Target, a PemK/MazF family toxin of a type II toxin-antitoxin system from a Candidatus Pacearchaeota archaeon (possibly one domain of it): MKKEYHKGEVIISHFPFSNLKSSIKRPAVVIANLKGEDLILCQITSKSHISDPYQINLGINDFSEGGLKRESFIKPSIIFTIRKSLILYYAGKVSEKKIKEVEEKICEIICG

Starting binder, a 112-residue nanobody: EVQLVESGGGLVQAGGSLRLSCVASGIISSDDVMAWYRQPPGNERDWVATIDGGIKNYADSVKGRFTVSRDNAKNTLYLQMNSLEPEDTATYYCWDVDLDIWGQGTLVTVSS

A model of the two together, with the target as the first chain:
């Protein structure tokens, strides 16, 4: 794996509670590094939920490096912590504009 | 019952080039994510490159020197390695991320 991850980078990981035989892989964007080997992530999904007031569009042009095959949605309301050892691979990095948008939405959720 | 077999490793002088191949012995979906890893002597496996359809990502240490590619008709993953350095000495492994299967590895030795 990469030795360091930075805010705005997109990774693919197993969920901590997934059955490893069937492997449920999810993309997520890095929000923060924690002490030790843990990261705070924000979930990404390819499924649009028109009723979700917090979802943020993530299109091909929103990546400064790499990307995802399908148009996707960042879910600021779905935040979780994982150990870096659960990361399968690096998929890309979102633009600075996009990560700022995500951070602002997370702050709205937490502070509002 | 799918097996991955790497080939193309060997001894090469610094500045030289090699092309590694990874051939699948069974059915692999063209949608599978494939990766190259390497294990330097006495060290852990390090990520080298990932290919997901048309999206390619590389570790910082190999960007601009290595190119991952895939020939779906031949069930083969390639790693073109240019401008090799002694630090590139490692056993190189291919990995089908979706099936979670690894090849047996091919040794690359880069001499000064």
């Amino acid at each position: 794996m990469k030795k360091e991850y930075h805010k705005g980078e997109v990774i693919i990981s197993h969920f901590p509670f997934s059955n490893l035989k069937s492997s449920i892989k999810r993309p997520a964007v890095v929000i923060a590094n924690l002490k030790g080997e843990d990261l705070i992530l924000c979930q990404i999904t390819s499924k649009s939920h028109i009723s979700d007031p917090y979802q943020i569009n993530l299109g091909i042009n929103d990546f400064s490096e790499g990307g995802l095959k399908r148009e996707s949605f960042i879910k600021p309301s779905i935040i979780f912590t994982i150990r870096k050892s659960l990361i399968l691979y690096y998929a890309g990095k979102v633009s600075e504009k996009k990560i700022k948008e995500v951070e602002e939405k997370i702050c709205e959720i937490i502070c509002g | 019952e799918v097996q991955l077999v790497e080939s193309g490793g060997g001894l090469v002088q610094a500045g030289g080039s090699l092309r590694l191949s990874c051939v699948a012995s069974g059915i692999i979906s063209s949608d599978d994510v494939m990766a190259w890893y390497r294990q330097p002597p006495g060290n852990e496996r390090d990520w080298v490159a990932t290919i997901d359809g048309g999206i390619k990502n590389y570790a910082d240490s190999v960007k601009g020197r290595f190119t991952v590619s895939r020939d779906n008709a031949k069930n083969t993953l390639y790693l073109q390695m240019n401008s090799l350095e002694p630090e590139d000495t490692a056993t190189y492994y291919c990995w089908d991320v979706d099936l979670d299967i690894w090849g047996q590895g091919t040794l690359v030795t880069v001499s000064s």

The site on the target comprises strand residues K25 and L88 to G92, and loop residues M1 to K3 and E65 to K69. Numbering is sequential along each chain and follows no antibody scheme. All structures and effects on binding are computed from a model of the interface, and none is measured.

In the starting design, the running best for now, binder V33 and V97 rest on target Y89, and binder N57 lies against target Y90 and hydrogen-bonds to the A91 backbone. Binder I55 covers the target loop from G66 to K69. In the framework, Y37 meets target M1, and W47 meets target M1, K2 and Y90. Binder D52, K63 and D98 form salt bridges with target K69, E65 and K25, respectively.

Variant 1 makes two CDR2 mutations, D to W at position 52 and I to Y at position 55. Predicted binding is reduced. The model cannot place this binder reliably, so its new contacts are unknown. Tryptophan cannot keep the salt bridge to target K69, and tyrosine may be too bulky for the glycine-rich loop, but the two effects are not separated.

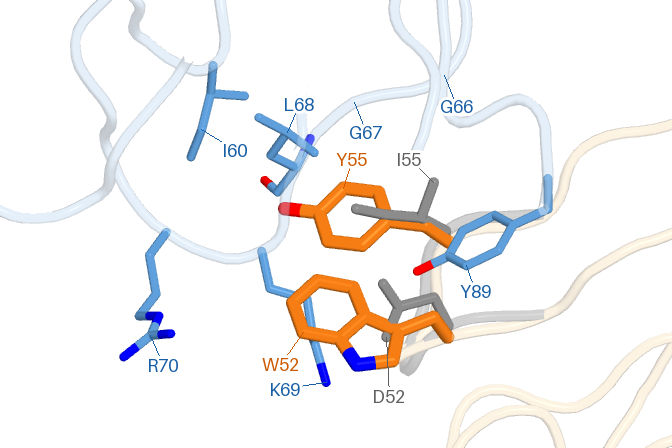
D to W at 52 and I to Y at 55, laid onto the earlier pose near target G66 to K69, with old side chains gray, new ones orange and target residues blue. The close-ups each come from a single predicted structure, whose polar contacts are dashed; the text counts only contacts that most of the models share.

Variant 2 changes T to N at position 50 and N to L at position 57, both in CDR2. Predicted binding is improved, and this becomes the running best. T50 only grazed target Y89, whereas N50 hydrogen-bonds to the target Y90 backbone. L57 gives up the hydrogen bond to target A91 but lies across E65, G66, Y90 and A91, while binder I55 loses touch with target K69. The new backbone bond and the broader packing could each explain the gain.

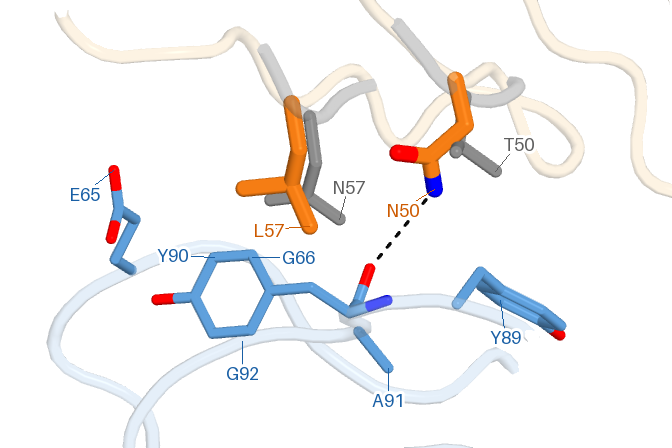
T to N at 50 and N to L at 57, with target E65, G66, Y90 and A91.

Variant 3, D to F at position 98 in CDR3, has reduced predicted binding. No dependable pose emerges. A phenyl ring cannot replace the salt bridge to target K25, which suggests that this charge pair helps hold the binder.

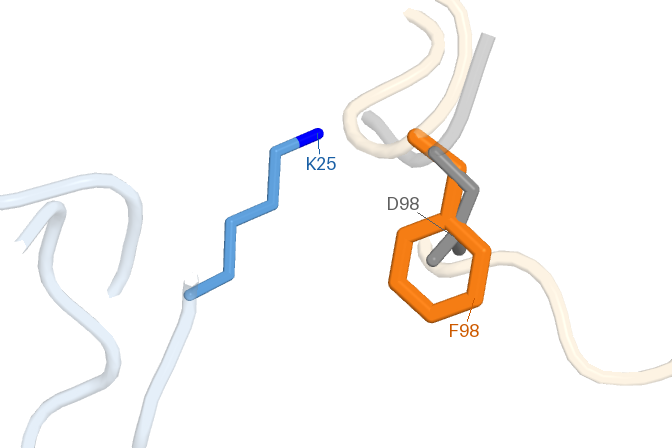
D to F at 98, beside target K25.

Variant 4 pairs I to V at position 55 with W to M at position 95 in CDR3. Predicted binding is sharply reduced, and the placement becomes uncertain. I55 covered target G66 to L68, and W95 only brushed target L88. The shorter valine may cover the loop less well, though methionine could also contribute.

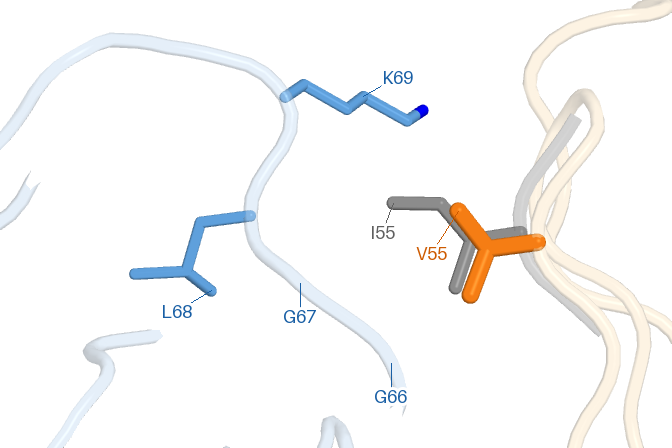
I to V at 55, with target G66 to K69.

Variant 5 carries V to T at position 33 in CDR1 and V to R at position 97 in CDR3. The result is greatly reduced predicted binding, with no settled pose. Both valines sat against target Y89. A hydroxyl and a long cationic chain probably suit that aromatic surface less well than small hydrocarbon groups do.

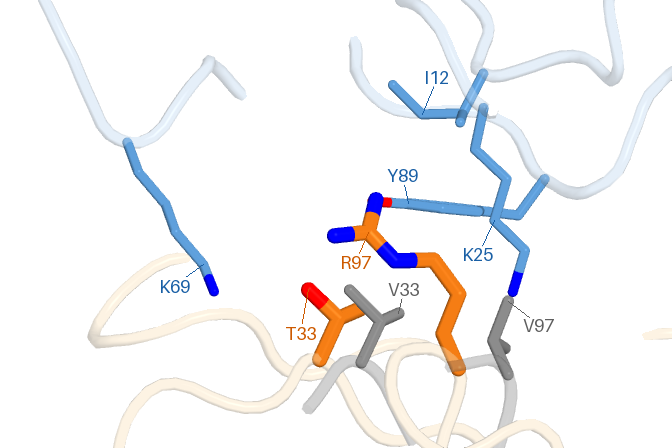
V to T at 33 and V to R at 97, near target Y89 and K25.

With variant 6, W to V at position 95, predicted binding is essentially unchanged, and the running best stays. The faint contact with target L88 disappears, and binder I55 slips off target L68. The large indole ring seems to add little here.

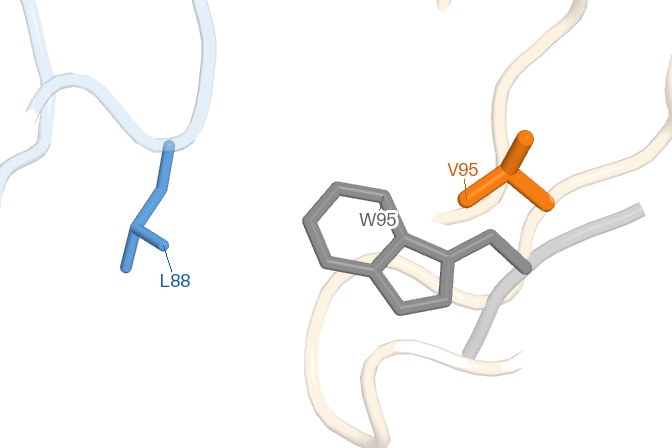
W to V at 95, beside target L88.

Variant 7 combines N to D at position 50, I to K at position 55 and D to N at position 98. Predicted binding is strongly reduced, and the model finds no trustworthy arrangement. Aspartate lacks the amide hydrogens that N50 can offer the target Y90 backbone, lysine brings positive charge near target K69, and asparagine cannot form a salt bridge with target K25. Any of these could matter.

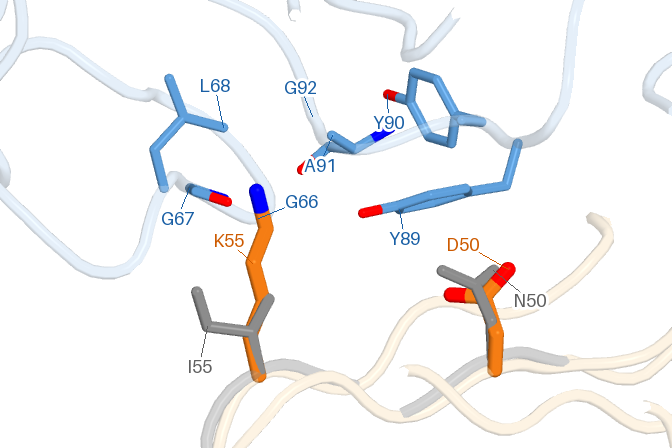
N to D at 50 and I to K at 55, laid onto the earlier pose with target G66 to L68 and Y90.

In variant 8, N to P at position 50 comes with L to F at position 57. Predicted binding is heavily reduced, leaving the pose unresolved. Proline cannot donate a hydrogen bond to target Y90 and may distort the binder's strand. Phenylalanine may not fit where leucine lay between target G66 and Y90.

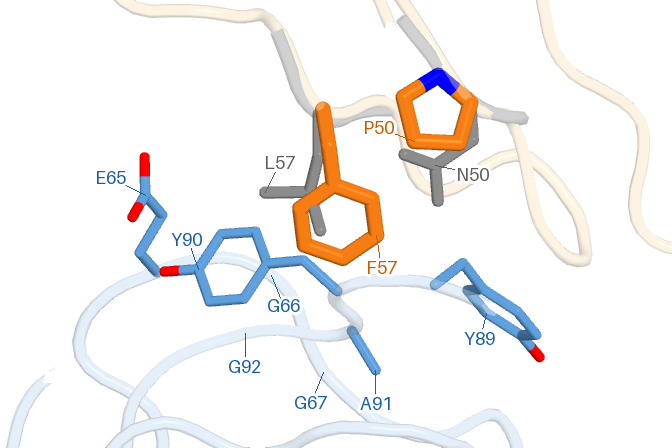
N to P at 50 and L to F at 57, overlaid on the earlier pose with target E65, G66, Y90 and A91.

Variant 9 is the single mutation V to D at position 33, and predicted binding is greatly reduced. The binder has no reliable placement. Valine lay against target Y89, and a carboxylate there would probably have to shed water without gaining a charged partner.

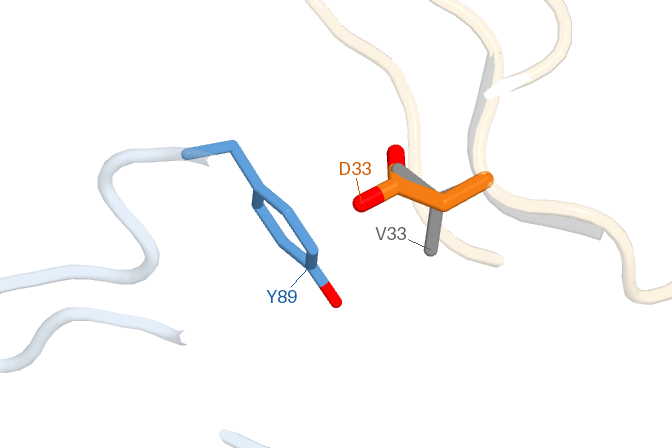
V to D at 33, laid onto the earlier pose beside target Y89.

Variant 10, L to R at position 57, shows sharply reduced predicted binding. The new contacts cannot be read with confidence. Leucine fitted against target E65, G66, Y90 and A91. Although E65 is acidic, arginine may be too long for this spot, and target K2 and K93 could repel it.

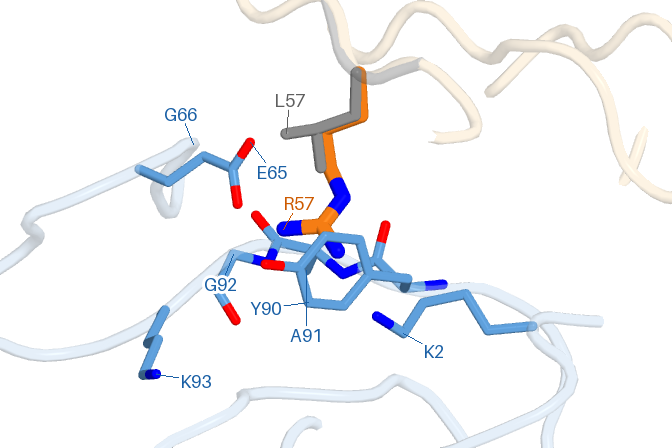
L to R at 57, set on the earlier pose among target K2, E65, Y90 and K93.

Variant 11 introduces D to N at position 52 and L to A at position 57. Predicted binding is reduced, and the pose is doubtful. Asparagine keeps the shape of D52 but not the charge that paired with target K69, while alanine removes most of the side chain that reached target Y90. Either loss could be responsible.

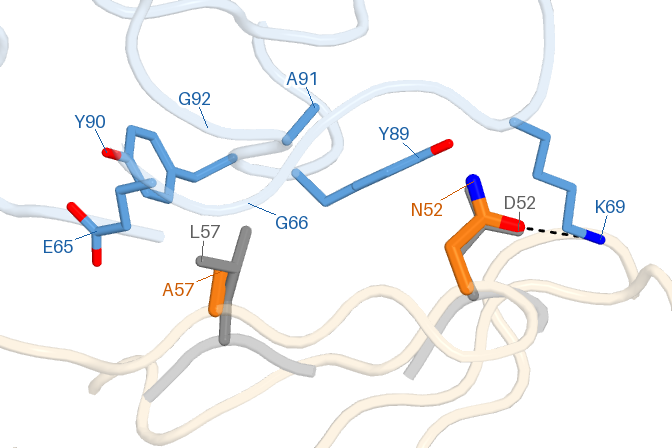
D to N at 52 and L to A at 57, with target G66, K69 and Y90.

Variant 12 joins V to I at position 33, D to N at position 52 and L to F at position 57. Here predicted binding is strongly reduced, with no clear docking. The charge facing target K69 is removed, and both side chains facing target Y89 and Y90 grow. Crowding is plausible, but no mutation is isolated.

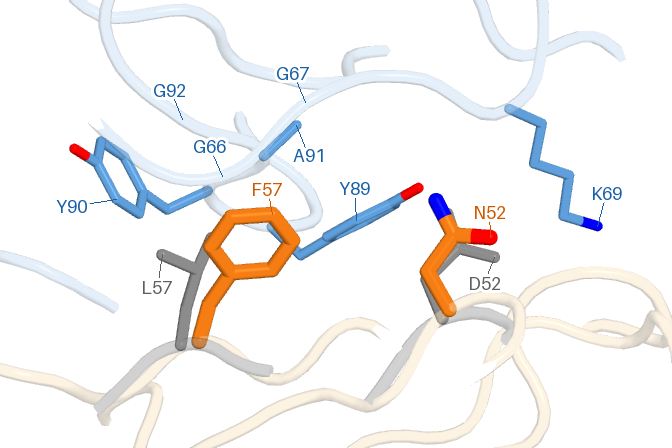
D to N at 52 and L to F at 57, near target K69, Y89 and Y90.

Variant 13 has V to L at position 33 and W to V at position 95. Predicted binding is heavily reduced, and the model does not settle on a complex. The mutation at 95 made little difference alone in variant 6, so suspicion falls on L33. The space against target Y89 appears to need the right size and shape as well as hydrophobicity.

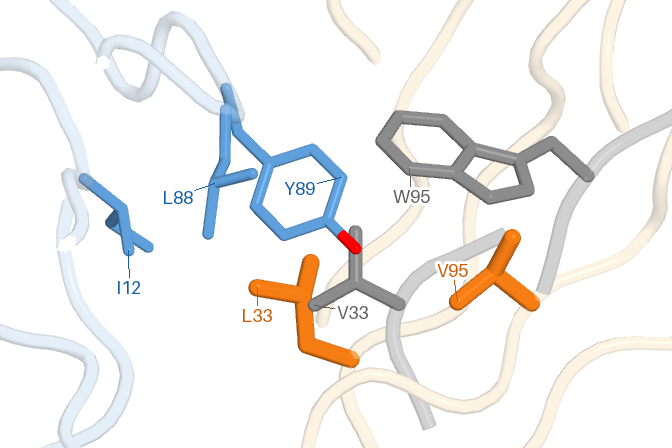
V to L at 33 and W to V at 95, with target L88 and Y89.

Variant 14 makes V to I at position 33 and W to I at position 95. Predicted binding is greatly reduced, without a credible pose. Since position 95, near target L88, tolerates the similar valine, the extra carbon at 33 against target Y89 is the likelier cause, though it is not tested alone.

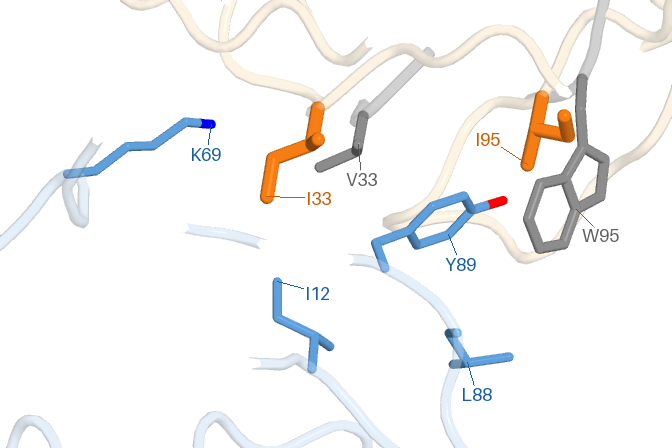
V to I at 33 and W to I at 95, with target L88 and Y89.

For variant 15, W to R at position 95, predicted binding is improved, and the mutation joins the running best. W95 skimmed target L88, and R95 lightly touches both L88 and M1. Binder Y37 loses a hydrogen bond to the target M1 backbone. These small contact changes do not explain the gain.

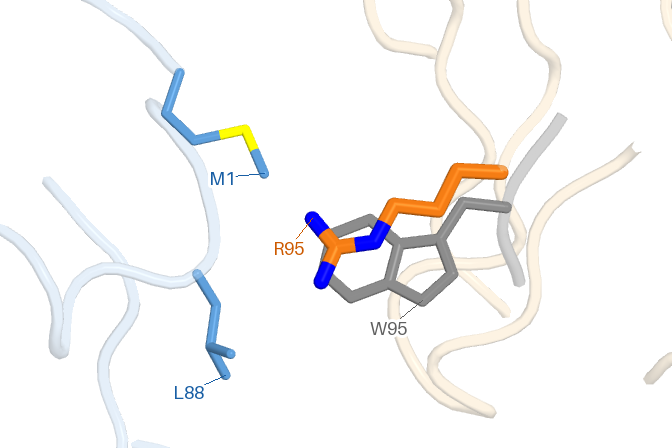
W to R at 95, with target M1 and L88.

Variant 16 brings L to M at position 57, R to D at position 95 and V to A at position 97. Predicted binding is sharply reduced, and the binder's position is uncertain. Methionine alters the fit against target G66 and Y90, and aspartate reverses the charge just introduced. Alanine trims V97, which in the running best now rests on target L88. Their shares cannot be assigned.

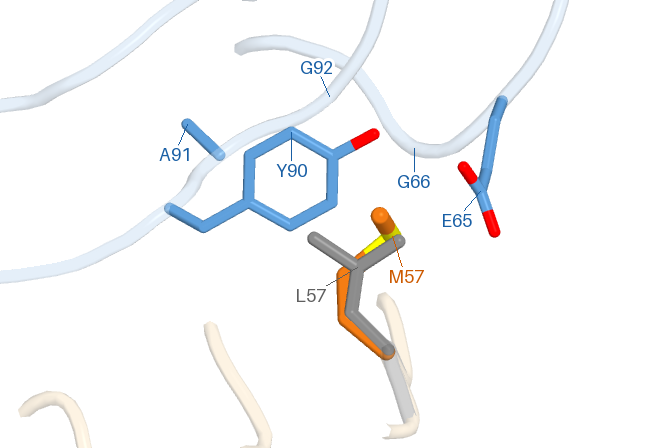
L to M at 57, laid onto the earlier pose with target E65, G66, Y90 and A91.

Variant 17 changes L to N at position 57, D to E at position 98 and L to K at position 99 in CDR3. Predicted binding is improved, and all three are carried forward. The restored N57 trades leucine's wider packing for hydrogen bonds to the backbone of target Y90 and A91, and still lies against Y90. E98 keeps the salt bridge to target K25, position 99 makes no lasting contact before or after, and binder I55 regains target K69. N50 and N57 together may suit the exposed strand backbone, although the gain belongs to the whole set.

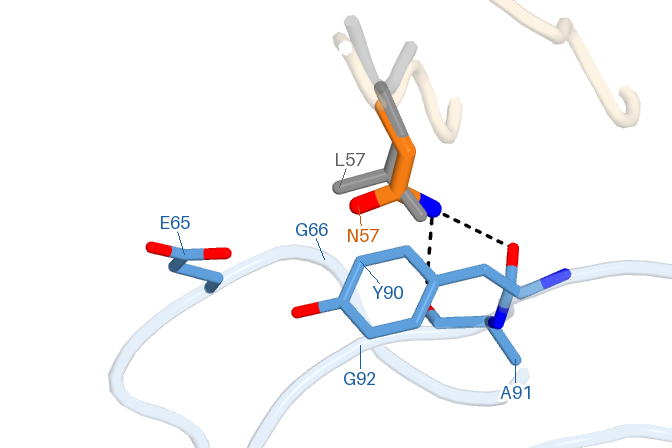
L to N at 57, with target E65, G66, Y90 and A91.

Variant 18, V to G at position 97, gives greatly reduced predicted binding. Valine was seated on target L88, whereas glycine only brushes target K25. Losing the side chain probably removes a hydrophobic support and may also loosen CDR3.

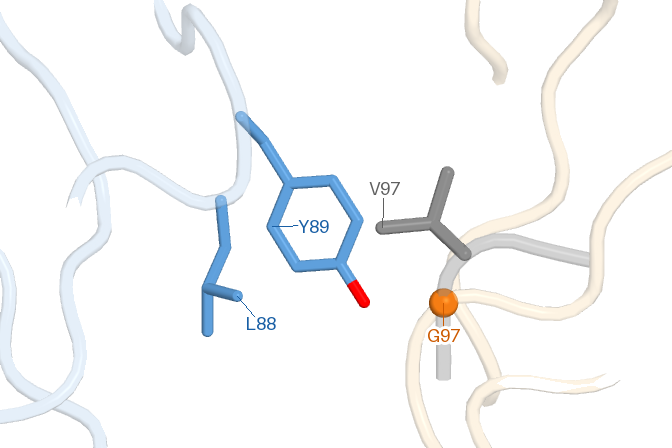
V to G at 97, near target L88 and Y89.

The overall best is variant 17, which differs from the start by T to N at position 50, W to R at position 95, D to E at position 98 and L to K at position 99. Its predicted binding is much improved over the start, and its modelled interface is moderately confident. That interface also includes a salt bridge from binder D46 to target K3 and a hydrogen bond from binder D52 to target Y89.

Final sequence: EVQLVESGGGLVQAGGSLRLSCVASGIISSDDVMAWYRQPPGNERDWVANIDGGIKNYADSVKGRFTVSRDNAKNTLYLQMNSLEPEDTATYYCRDVEKDIWGQGTLVTVSS

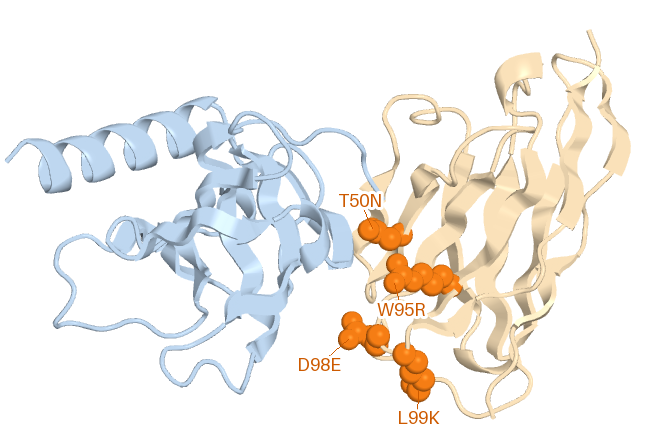
The whole final complex, with the target pale blue, the binder pale orange and side chains that differ from the start as orange spheres.

Against this target, the predictions favor compact hydrophobic side chains on L88 and Y89, namely valine at binder positions 97 and 33. They favor asparagines at 50 and 57 to hydrogen-bond with the backbone of target Y90 and A91, with leucine workable at 57. Acidic residues at 52 and 98 suit target K69 and K25, and isoleucine at 55 suits the glycine-rich loop, although 52 and 55 are only changed alongside other positions. Framework D46, W47 and K63 complete the modelled interface but are never varied. Arginine is preferred at 95, for reasons the contacts leave open. The predictions argue against charge or extra bulk at 33, arginine at 57, glycine at 97, and removing the acids that meet the target's lysines.